# Point mutations in a minibinder against a hydrogenase expression/formation protein

The target is a hydrogenase expression/formation protein from Pseudomonadota.

Target sequence: MTQPLAPDLDRLAQLLLRLGDQHSLPTLTEDVADLFAIEADDTTMVLLVDDPKRAPEVWDVAVVLPEVLATLRNPPISAVADLAASRALAARYDIRRFPSLLFRRGAEFVGTIEGMRDWDSFGPAIDRMRQSPVQRAPGIGIPVRASTPDSCGGSPA

Starting binder sequence: MTHEEFLKKVNIEALRAFFRAGRKIRKNPKHRAVAEDPKNRKILDKVKKEFFKLQRRIREAMKDPKKKKNVEEAHKKFKKAHKKFMKKLEKADQ

Co-folded model of the target and the binder:
């Protein structure tokens, strides 16, 4: 009933450790995720993951992403978020699809790349984020103006 | 200090040290030259190796508190490697 029921979560944790050991991508826990972005004082990229049963592409991105980063002349400062940090960051930035890449500059939001289907465009998209301006985070705008049917939770004006 | 609190503290300290070294390399041309100099490659590789070994030891100790000693040893080795690299950067500032 309250069981985590996530047999793939141990395999996810091992995958993240391999990204560190083999590709120098540190793993961020929830308590250091903002510290990572602030301390970098540059554009950072964080891979956000989910339970592979819900987001099976997580396995593919773990293979692809390090190879793509290796092709870039000036890759962003990169890390991977563990499950808890991924969920916390996704909630903050209204990220619903996994895996996703979250780009920040300091504490400020830059953008996201959701989905990993377009391998051939992946490197250029990451590289362009270093030139992209900071933006307002999605989903933190005006809560009373929902685009779904009815303003279904907010205290309307 | 609880076992969980100890692991969090080590994790935060190590991540901060690791990322600050990276920031210095990116922001300072003299520090970048040190990092790119083949004479210093073994030192920098050691910093990376010890950092990721420490991350692995922390994860293992989360599952098995009897492995706390392995975290302490890996943390000490990381700090030593990091300090040696930081001294190279300081000398480049002179």
């Amino acid at each position: 009933m309250t069981q985590p029921l996530a047999p793939d979560l141990d395999r996810l944790a091992q995958l993240l450790l391999r990204l560190g050991d083999q590709h120098s991508l540190p793993t961020l826990t929830e308590d250091v995720a903002d510290l990572f972005a602030i301390e970098a004082d540059d554009t950072t990229m964080v891979l956000l993951v989910d339970d592979p049963k819900r987001a099976p592409e997580v396995w593919d991105v773990a293979v692809v992403l390090p190879e793509v980063l290796a092709t870039l002349r000036n890759p962003p400062i990169s890390a991977v978020a563990d499950l808890a940090a991924s969920r916390a960051l996704a909630a903050r930035y209204d990220i619903r699809r996994f895996p996703s890449l979250l780009f920040r500059r300091g504490a400020e939001f830059v953008g996201t790349i959701e989905g990993m289907r377009d391998w051939d465009s992946f490197g250029p998209a990451i590289d362009r984020m270093r030139q992209s301006p900071v933006q307002r985070a999605p989903g933190i705008g005006i809560p009373v103006r929902a685009s779904t049917p009815d303003s279904c939770g907010g205290s309307p004006a | 200090m609880t076992h969980e609190e100890f692991l969090k503290k080590v994790n935060i300290e190590a991540l901060r040290a690791f990322f600050r070294a990276g920031r210095k390399i990116r922001k300072n041309p003299k520090h970048r030259a040190v990092a790119e100099d083949p004479k210093n490659r073994k030192i920098l590789d050691k910093v990376k190796k010890e950092f990721f070994k420490l991350q692995r030891r922390i994860r293992e100790a989360m599952k098995d508190p009897k492995k706390k000693k392995n975290v302490e040893e890996a943390h000490k080795k990381f700090k030593k490697a990091h300090k040696k690299f930081m001294k190279k950067l300081e000398k480049a500032d002179q």

All structures and outcomes described here are predicted by computation, and none has been measured in the laboratory.

## p.Gln55Leu

Swap in p.Gln55Leu and the starting design, which serves as the parent sequence, ends up a far weaker binder in the prediction. Gln55, on binder helix 3, forms a hydrogen bond to the backbone of target Thr27. Leucine has no polar side-chain group to make that bond, which may be why the variant cannot be placed reliably on the target.

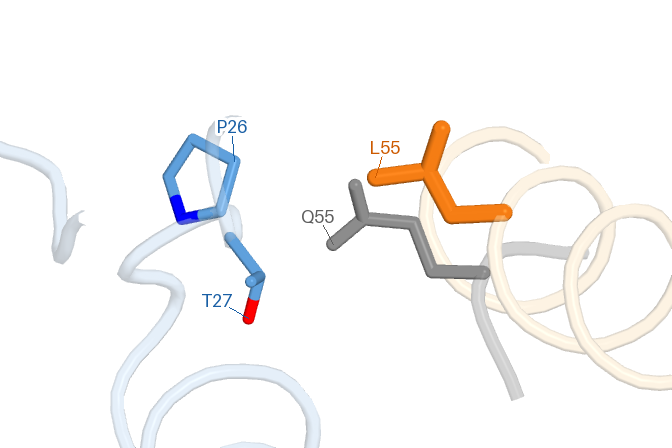
The p.Gln55Leu site, with the old side chain in gray, the new one in orange and target Pro26 and Thr27 in blue. Throughout, dashed lines are the polar contacts of just the one model drawn; the description keeps to bonds found in a majority of the models.

## p.Arg23Asn

One would expect the p.Arg23Asn variant to bind about as tightly as the parent sequence. Arg23, on binder helix 1, only grazes target Glu39, Ala40 and Asp41. The shorter asparagine hydrogen-bonds to the backbone of target Glu39, and binder Lys8 gains contact with target Asp31. Losing a positive charge beside acidic residues may offset these gains, and the mutation is not kept.

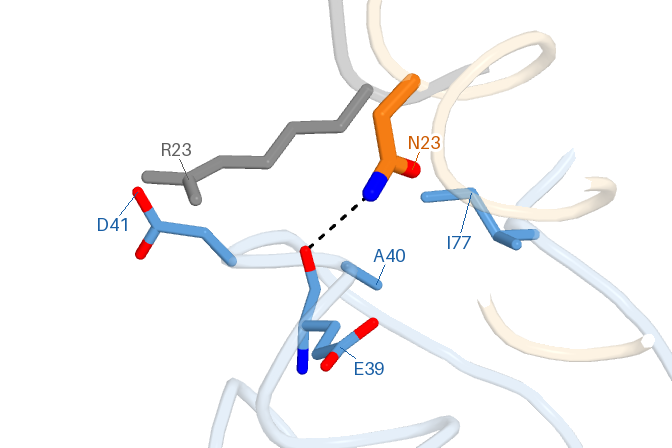
The p.Arg23Asn site with target Glu39, Ala40, Asp41 and Ile77.

## p.Phe19Trp

With p.Phe19Trp, the binder ranks far below the parent sequence in predicted binding. Phe19, on binder helix 1, rests against the nonpolar target residues Pro26, Leu28 and Phe36. Tryptophan yields no dependable model of the complex, suggesting that its double ring is too bulky for this patch. The parent sequence stands.

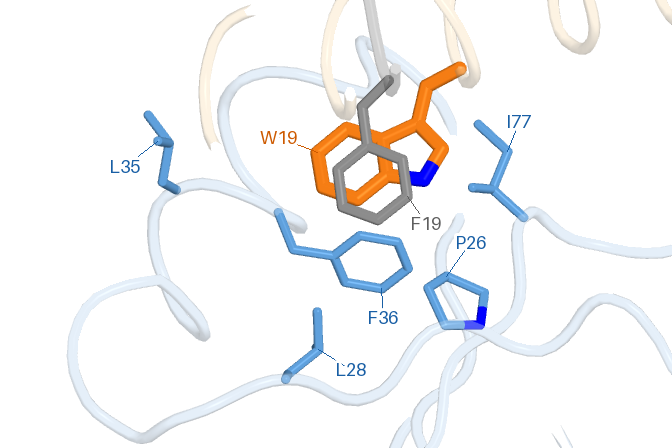
The p.Phe19Trp site with target Pro26, Leu28, Leu35, Phe36 and Ile77.

## p.Gln55Gly

The p.Gln55Gly variant is predicted to bind much less strongly. Glycine removes the side chain that reaches the backbone of target Thr27, and the binder's position becomes uncertain. Glycine can also destabilize a helix, but leucine suits helices and fares badly too, so the missing hydrogen bond is the simpler inference.

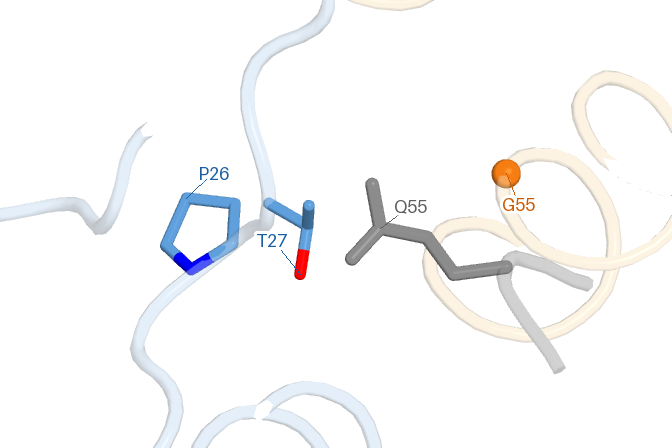
The p.Gln55Gly site with target Pro26 and Thr27.

## p.Arg59Lys

Computed affinity after p.Arg59Lys is essentially unchanged. Arg59, on binder helix 3, lies against target Leu17 and Thr27. Lysine keeps only the Leu17 contact, while binder Lys8 picks up target Asp31. Both basic side chains offer a hydrocarbon stem to the target leucine, which may make them interchangeable. The parent sequence is retained.

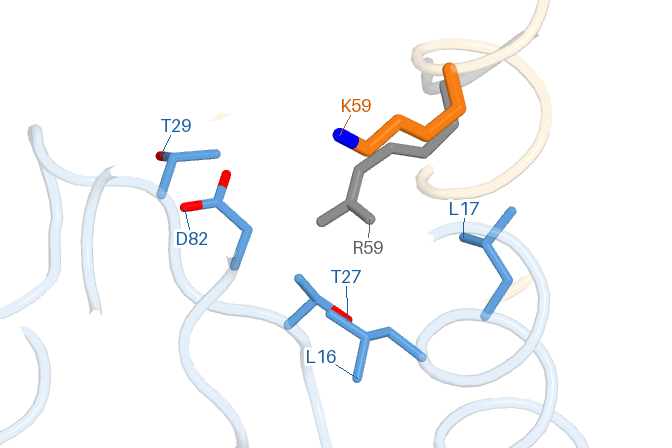
The p.Arg59Lys site with target Leu16, Leu17, Thr27, Thr29 and Asp82.

## p.Phe52Leu

The thing to know about p.Phe52Leu is that it greatly weakens the modelled interaction. Phe52, on binder helix 3, covers target Gly20, Ser24, Leu25 and Pro26, where a helix gives way to a loop. With leucine, no convincing binding arrangement emerges. A flat ring plausibly fits over the target glycine and its neighbours better than a branched chain does.

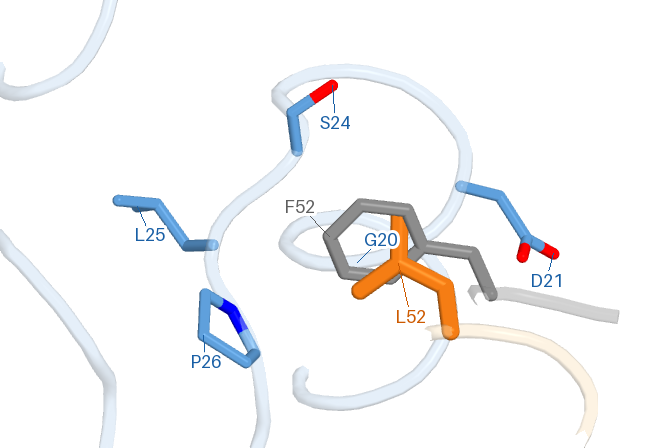
The p.Phe52Leu site with target Gly20, Asp21, Ser24, Leu25 and Pro26.

## p.Phe52Thr

Swap in p.Phe52Thr and the predicted result is a much weaker binder. The ring's contacts with target Gly20 and the adjoining loop give way to a poorly defined complex. Threonine is small and branched, and presumably cannot cover that surface. Binder Phe52 stays.

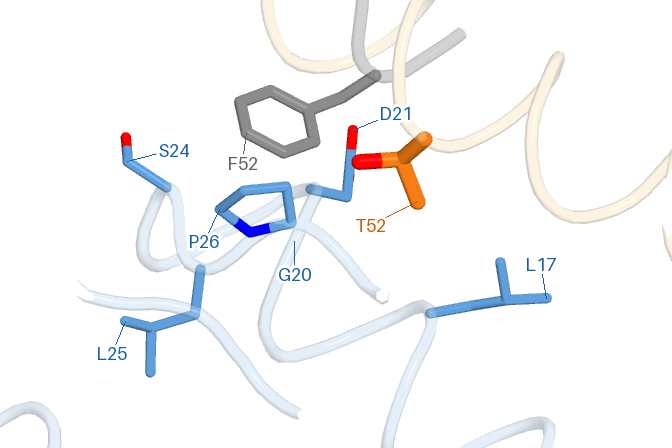
The p.Phe52Thr site with target Leu17, Gly20, Asp21, Ser24, Leu25 and Pro26.

## p.Gln55Val

One would expect the p.Gln55Val variant to bind far more weakly than the parent sequence. The valine side chain cannot hydrogen-bond to the backbone of target Thr27, and again no trustworthy placement results. Leucine, glycine and valine differ in shape but all lack glutamine's amide, which points to that group as the important feature.

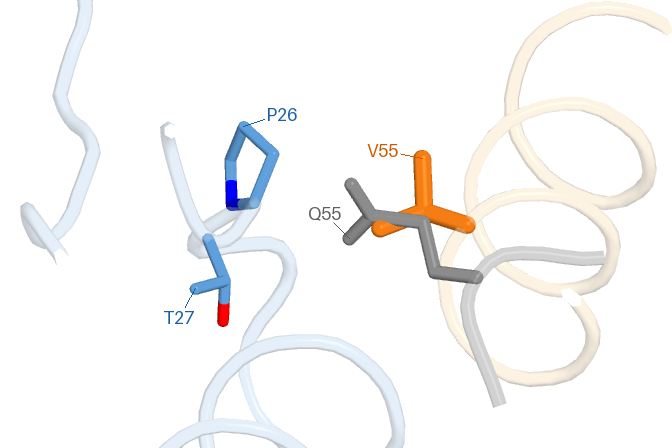
The p.Gln55Val site with target Pro26 and Thr27.

## p.Phe18Tyr

With p.Phe18Tyr, the binder ranks above the parent sequence in predicted binding. Neither ring makes a persistent target contact from this position on binder helix 1. Nearby, binder Leu15 gains packing against target Leu35 and Phe36. The added hydroxyl may act indirectly on how the helix sits, but the contacts do not establish a cause. This variant becomes the parent sequence.

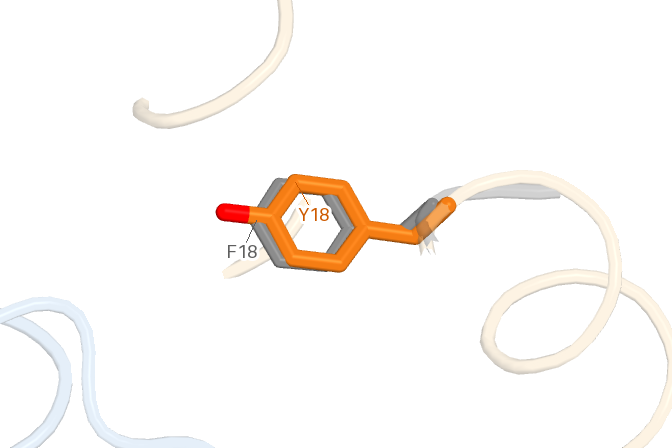
The p.Phe18Tyr site, with no target residue near enough to be drawn.

## p.Arg59Tyr

The p.Arg59Tyr variant is predicted to bind more strongly. In the current parent sequence, binder Arg59 packs only against target Leu17. Tyrosine keeps that contact, adds target Ala13 and hydrogen-bonds to target Asp10, while binder Arg56 gains a hydrogen bond to target Gln14. The broad ring probably covers this face of the target helix better than a slender basic chain. The mutation is carried forward with p.Phe18Tyr.

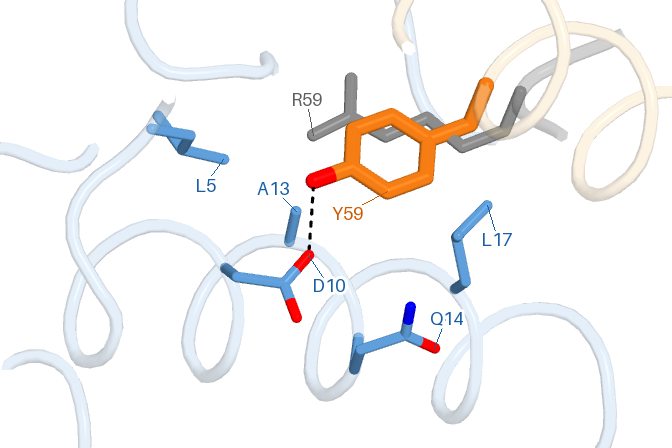
The p.Arg59Tyr site with target Leu5, Asp10, Ala13, Gln14 and Leu17.

## p.Phe19Met

Computed affinity after p.Phe19Met is improved. In the parent sequence, binder Phe19 now touches target Pro26, Phe36 and Ile77. Methionine keeps Phe36 and trades the others for target Glu39 and Ala40, while binder Tyr59 gains contact with target Leu5. Given the tryptophan result, a flexible nonpolar chain seems to fit here more easily than a bulky ring. The mutation joins the parent sequence.

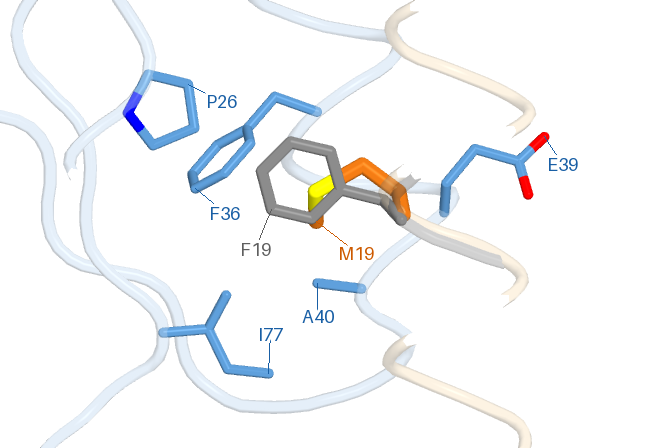
The p.Phe19Met site with target Pro26, Phe36, Glu39, Ala40 and Ile77.

## p.Tyr59Phe

The point about p.Tyr59Phe is that it leaves the modelled binding strength much as it was. Phenylalanine loses the hydrogen bond to target Asp10 and the contact with target Leu5, yet still lies against target Ala13 and Leu17. Because only the hydroxyl is removed, the ring appears to supply most of tyrosine's advantage over arginine. Binder Tyr59 is retained.

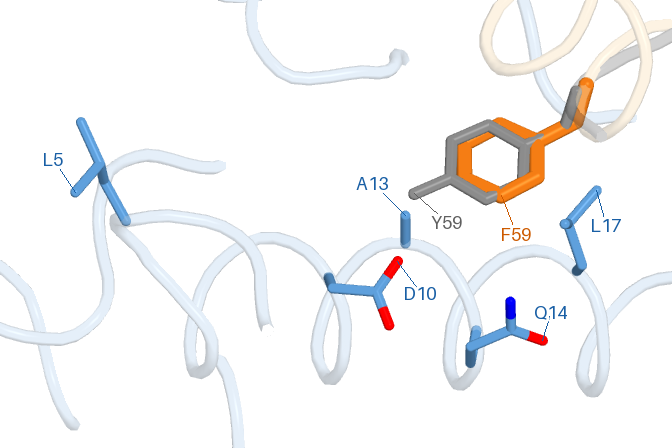
The p.Tyr59Phe site with target Leu5, Asp10, Ala13, Gln14 and Leu17.

## p.Ile12Lys

Swap in p.Ile12Lys and the design is predicted to bind much like the parent sequence. Either side chain reaches target Val32 from binder helix 1, with lysine's hydrocarbon stem presumably standing in for isoleucine. Binder Leu15 loses its contacts with target Leu35 and Phe36 at no evident cost, which cautions against crediting them for the gain from p.Phe18Tyr. Binder Ile12 stays.

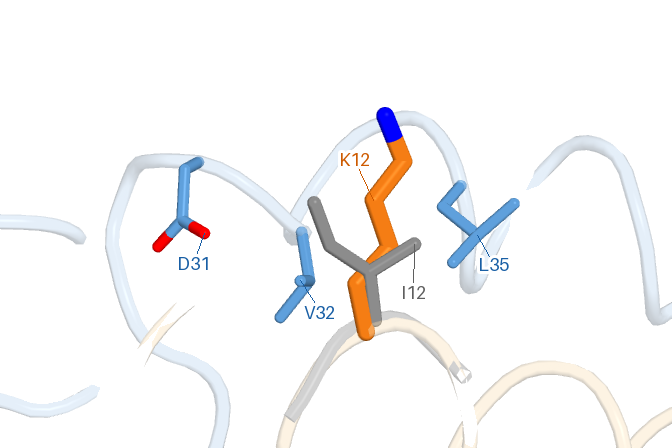
The p.Ile12Lys site with target Asp31, Val32 and Leu35.

## p.Phe51Tyr

One would expect the p.Phe51Tyr variant to bind about as tightly as the parent sequence. Phe51, on binder helix 3, leans on target Pro26, which tyrosine merely brushes. In possible compensation, binder Gln55 moves against that proline and binder Arg26 forms a salt bridge with target Asp42. The mutation is not adopted.

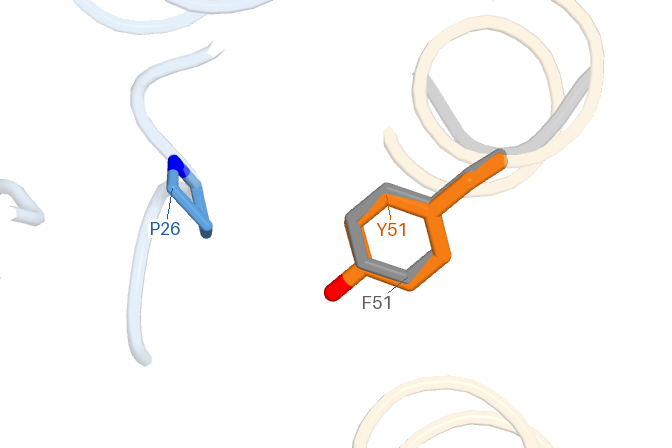
The p.Phe51Tyr site with target Pro26.

## p.Tyr18His

With p.Tyr18His, the binder ranks alongside the parent sequence in predicted binding. Binder Tyr18 now skims target Ser24 and Pro26, and histidine skims only the proline. Elsewhere, binder Leu15, Arg26 and Gln55 gain contacts with target Leu28, Asp42 and Pro26, respectively, without net benefit. Either polar ring seems acceptable at this edge of the interface, and tyrosine is kept.

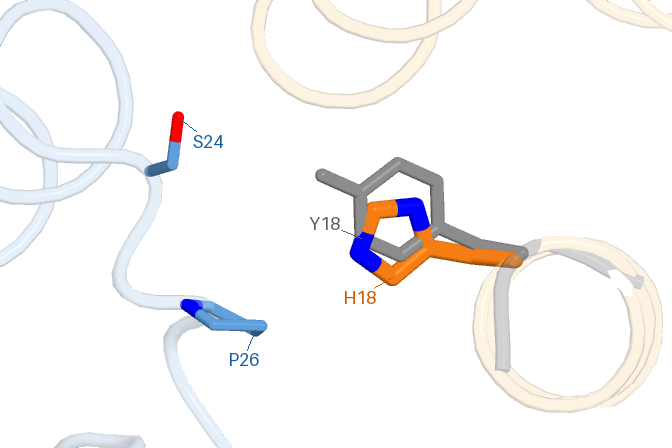
The p.Tyr18His site with target Ser24 and Pro26.

## p.Arg26Met

The p.Arg26Met variant is predicted to bind about as strongly as the parent sequence. Arg26, on binder helix 1, hydrogen-bonds to the backbone of target Ala40 and touches target Ile77, whereas methionine makes no lasting contact. Those interactions apparently add little, so not every bond to the target backbone carries equal weight. Arginine remains.

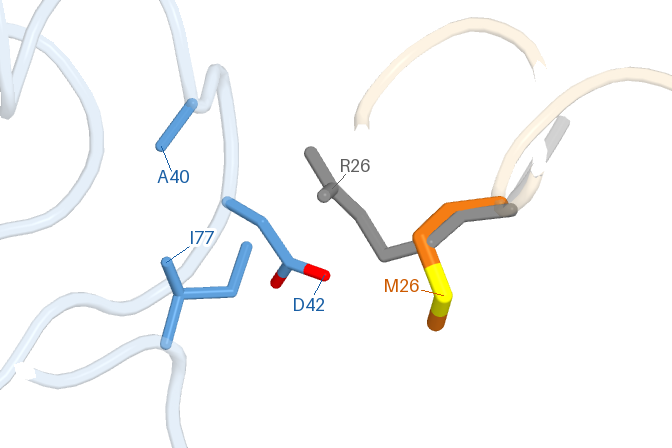
The p.Arg26Met site with target Ala40, Asp42 and Ile77.

## p.Phe52His

Computed affinity after p.Phe52His is about the same. Histidine preserves phenylalanine's packing against target Gly20, Ser24, Leu25 and Pro26. Set beside the large losses with leucine and threonine, this suggests that a flat ring matters more here than hydrophobicity. The parent sequence keeps phenylalanine.

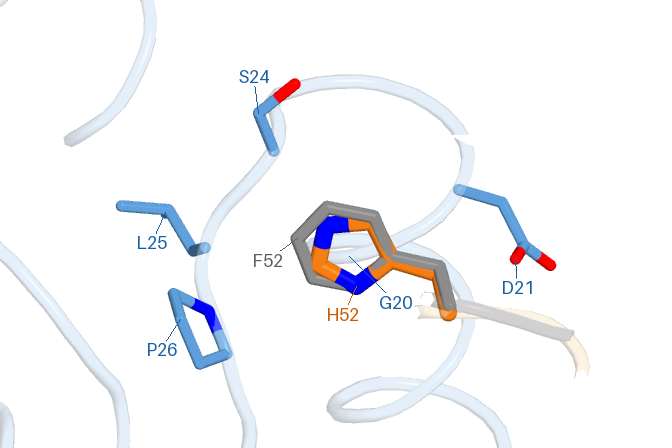
The p.Phe52His site with target Gly20, Asp21, Ser24, Leu25 and Pro26.

## p.Leu15Phe

The thing to know about p.Leu15Phe is that it leaves predicted binding essentially alone. Leu15, on binder helix 1, meets target Val32, Leu35 and Phe36, and phenylalanine extends that reach to Pro26 and Leu28. However, binder Phe51 loses target Pro26, and binder Ile12 shifts from target Val32 to Asp31. The larger side chain seems only to redistribute the packing, and it is not kept.

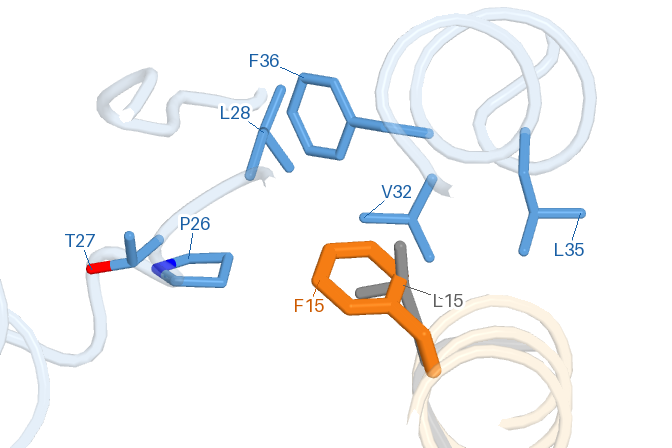
The p.Leu15Phe site with target Pro26, Thr27, Leu28, Val32, Leu35 and Phe36.

## The design with p.Phe18Tyr, p.Phe19Met and p.Arg59Tyr

The best design overall carries these three mutations. It is predicted to bind far better than the starting design, and its interface is modelled with confidence.

Final binder sequence: MTHEEFLKKVNIEALRAYMRAGRKIRKNPKHRAVAEDPKNRKILDKVKKEFFKLQRRIYEAMKDPKKKKNVEEAHKKFKKAHKKFMKKLEKADQ

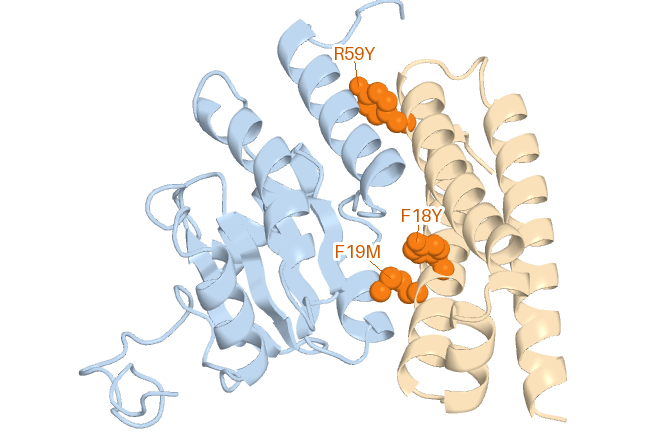
The whole complex, with the target in pale blue, the binder in pale orange and the side chains from p.Phe18Tyr, p.Phe19Met and p.Arg59Tyr as orange spheres.

## What this target wants from a binder

On binder helix 3, the predictions favor glutamine at position 55, bonded to the backbone of target Thr27, with a ring on either side. Phenylalanine or histidine at position 52 covers target Gly20 and the following loop, while tyrosine or phenylalanine at position 59 covers target Ala13 and Leu17.

On binder helix 1, they favor a flexible methionine at position 19 against target Phe36, and a polar ring, tyrosine or histidine, at position 18. Leucine or phenylalanine at position 15 serves the nonpolar patch around target Val32. Around this core, binder Lys8, Arg16, Arg20, Lys27, Arg56 and Lys63 form modelled salt bridges with acidic target residues, although no variant tests their importance.

Binder positions 12, 23, 26 and 51 tolerate the mutations tried without predicted benefit. The changes to avoid, according to the predictions, are removing the amide at position 55, replacing the ring at position 52 with a branched side chain, and enlarging position 19 to tryptophan.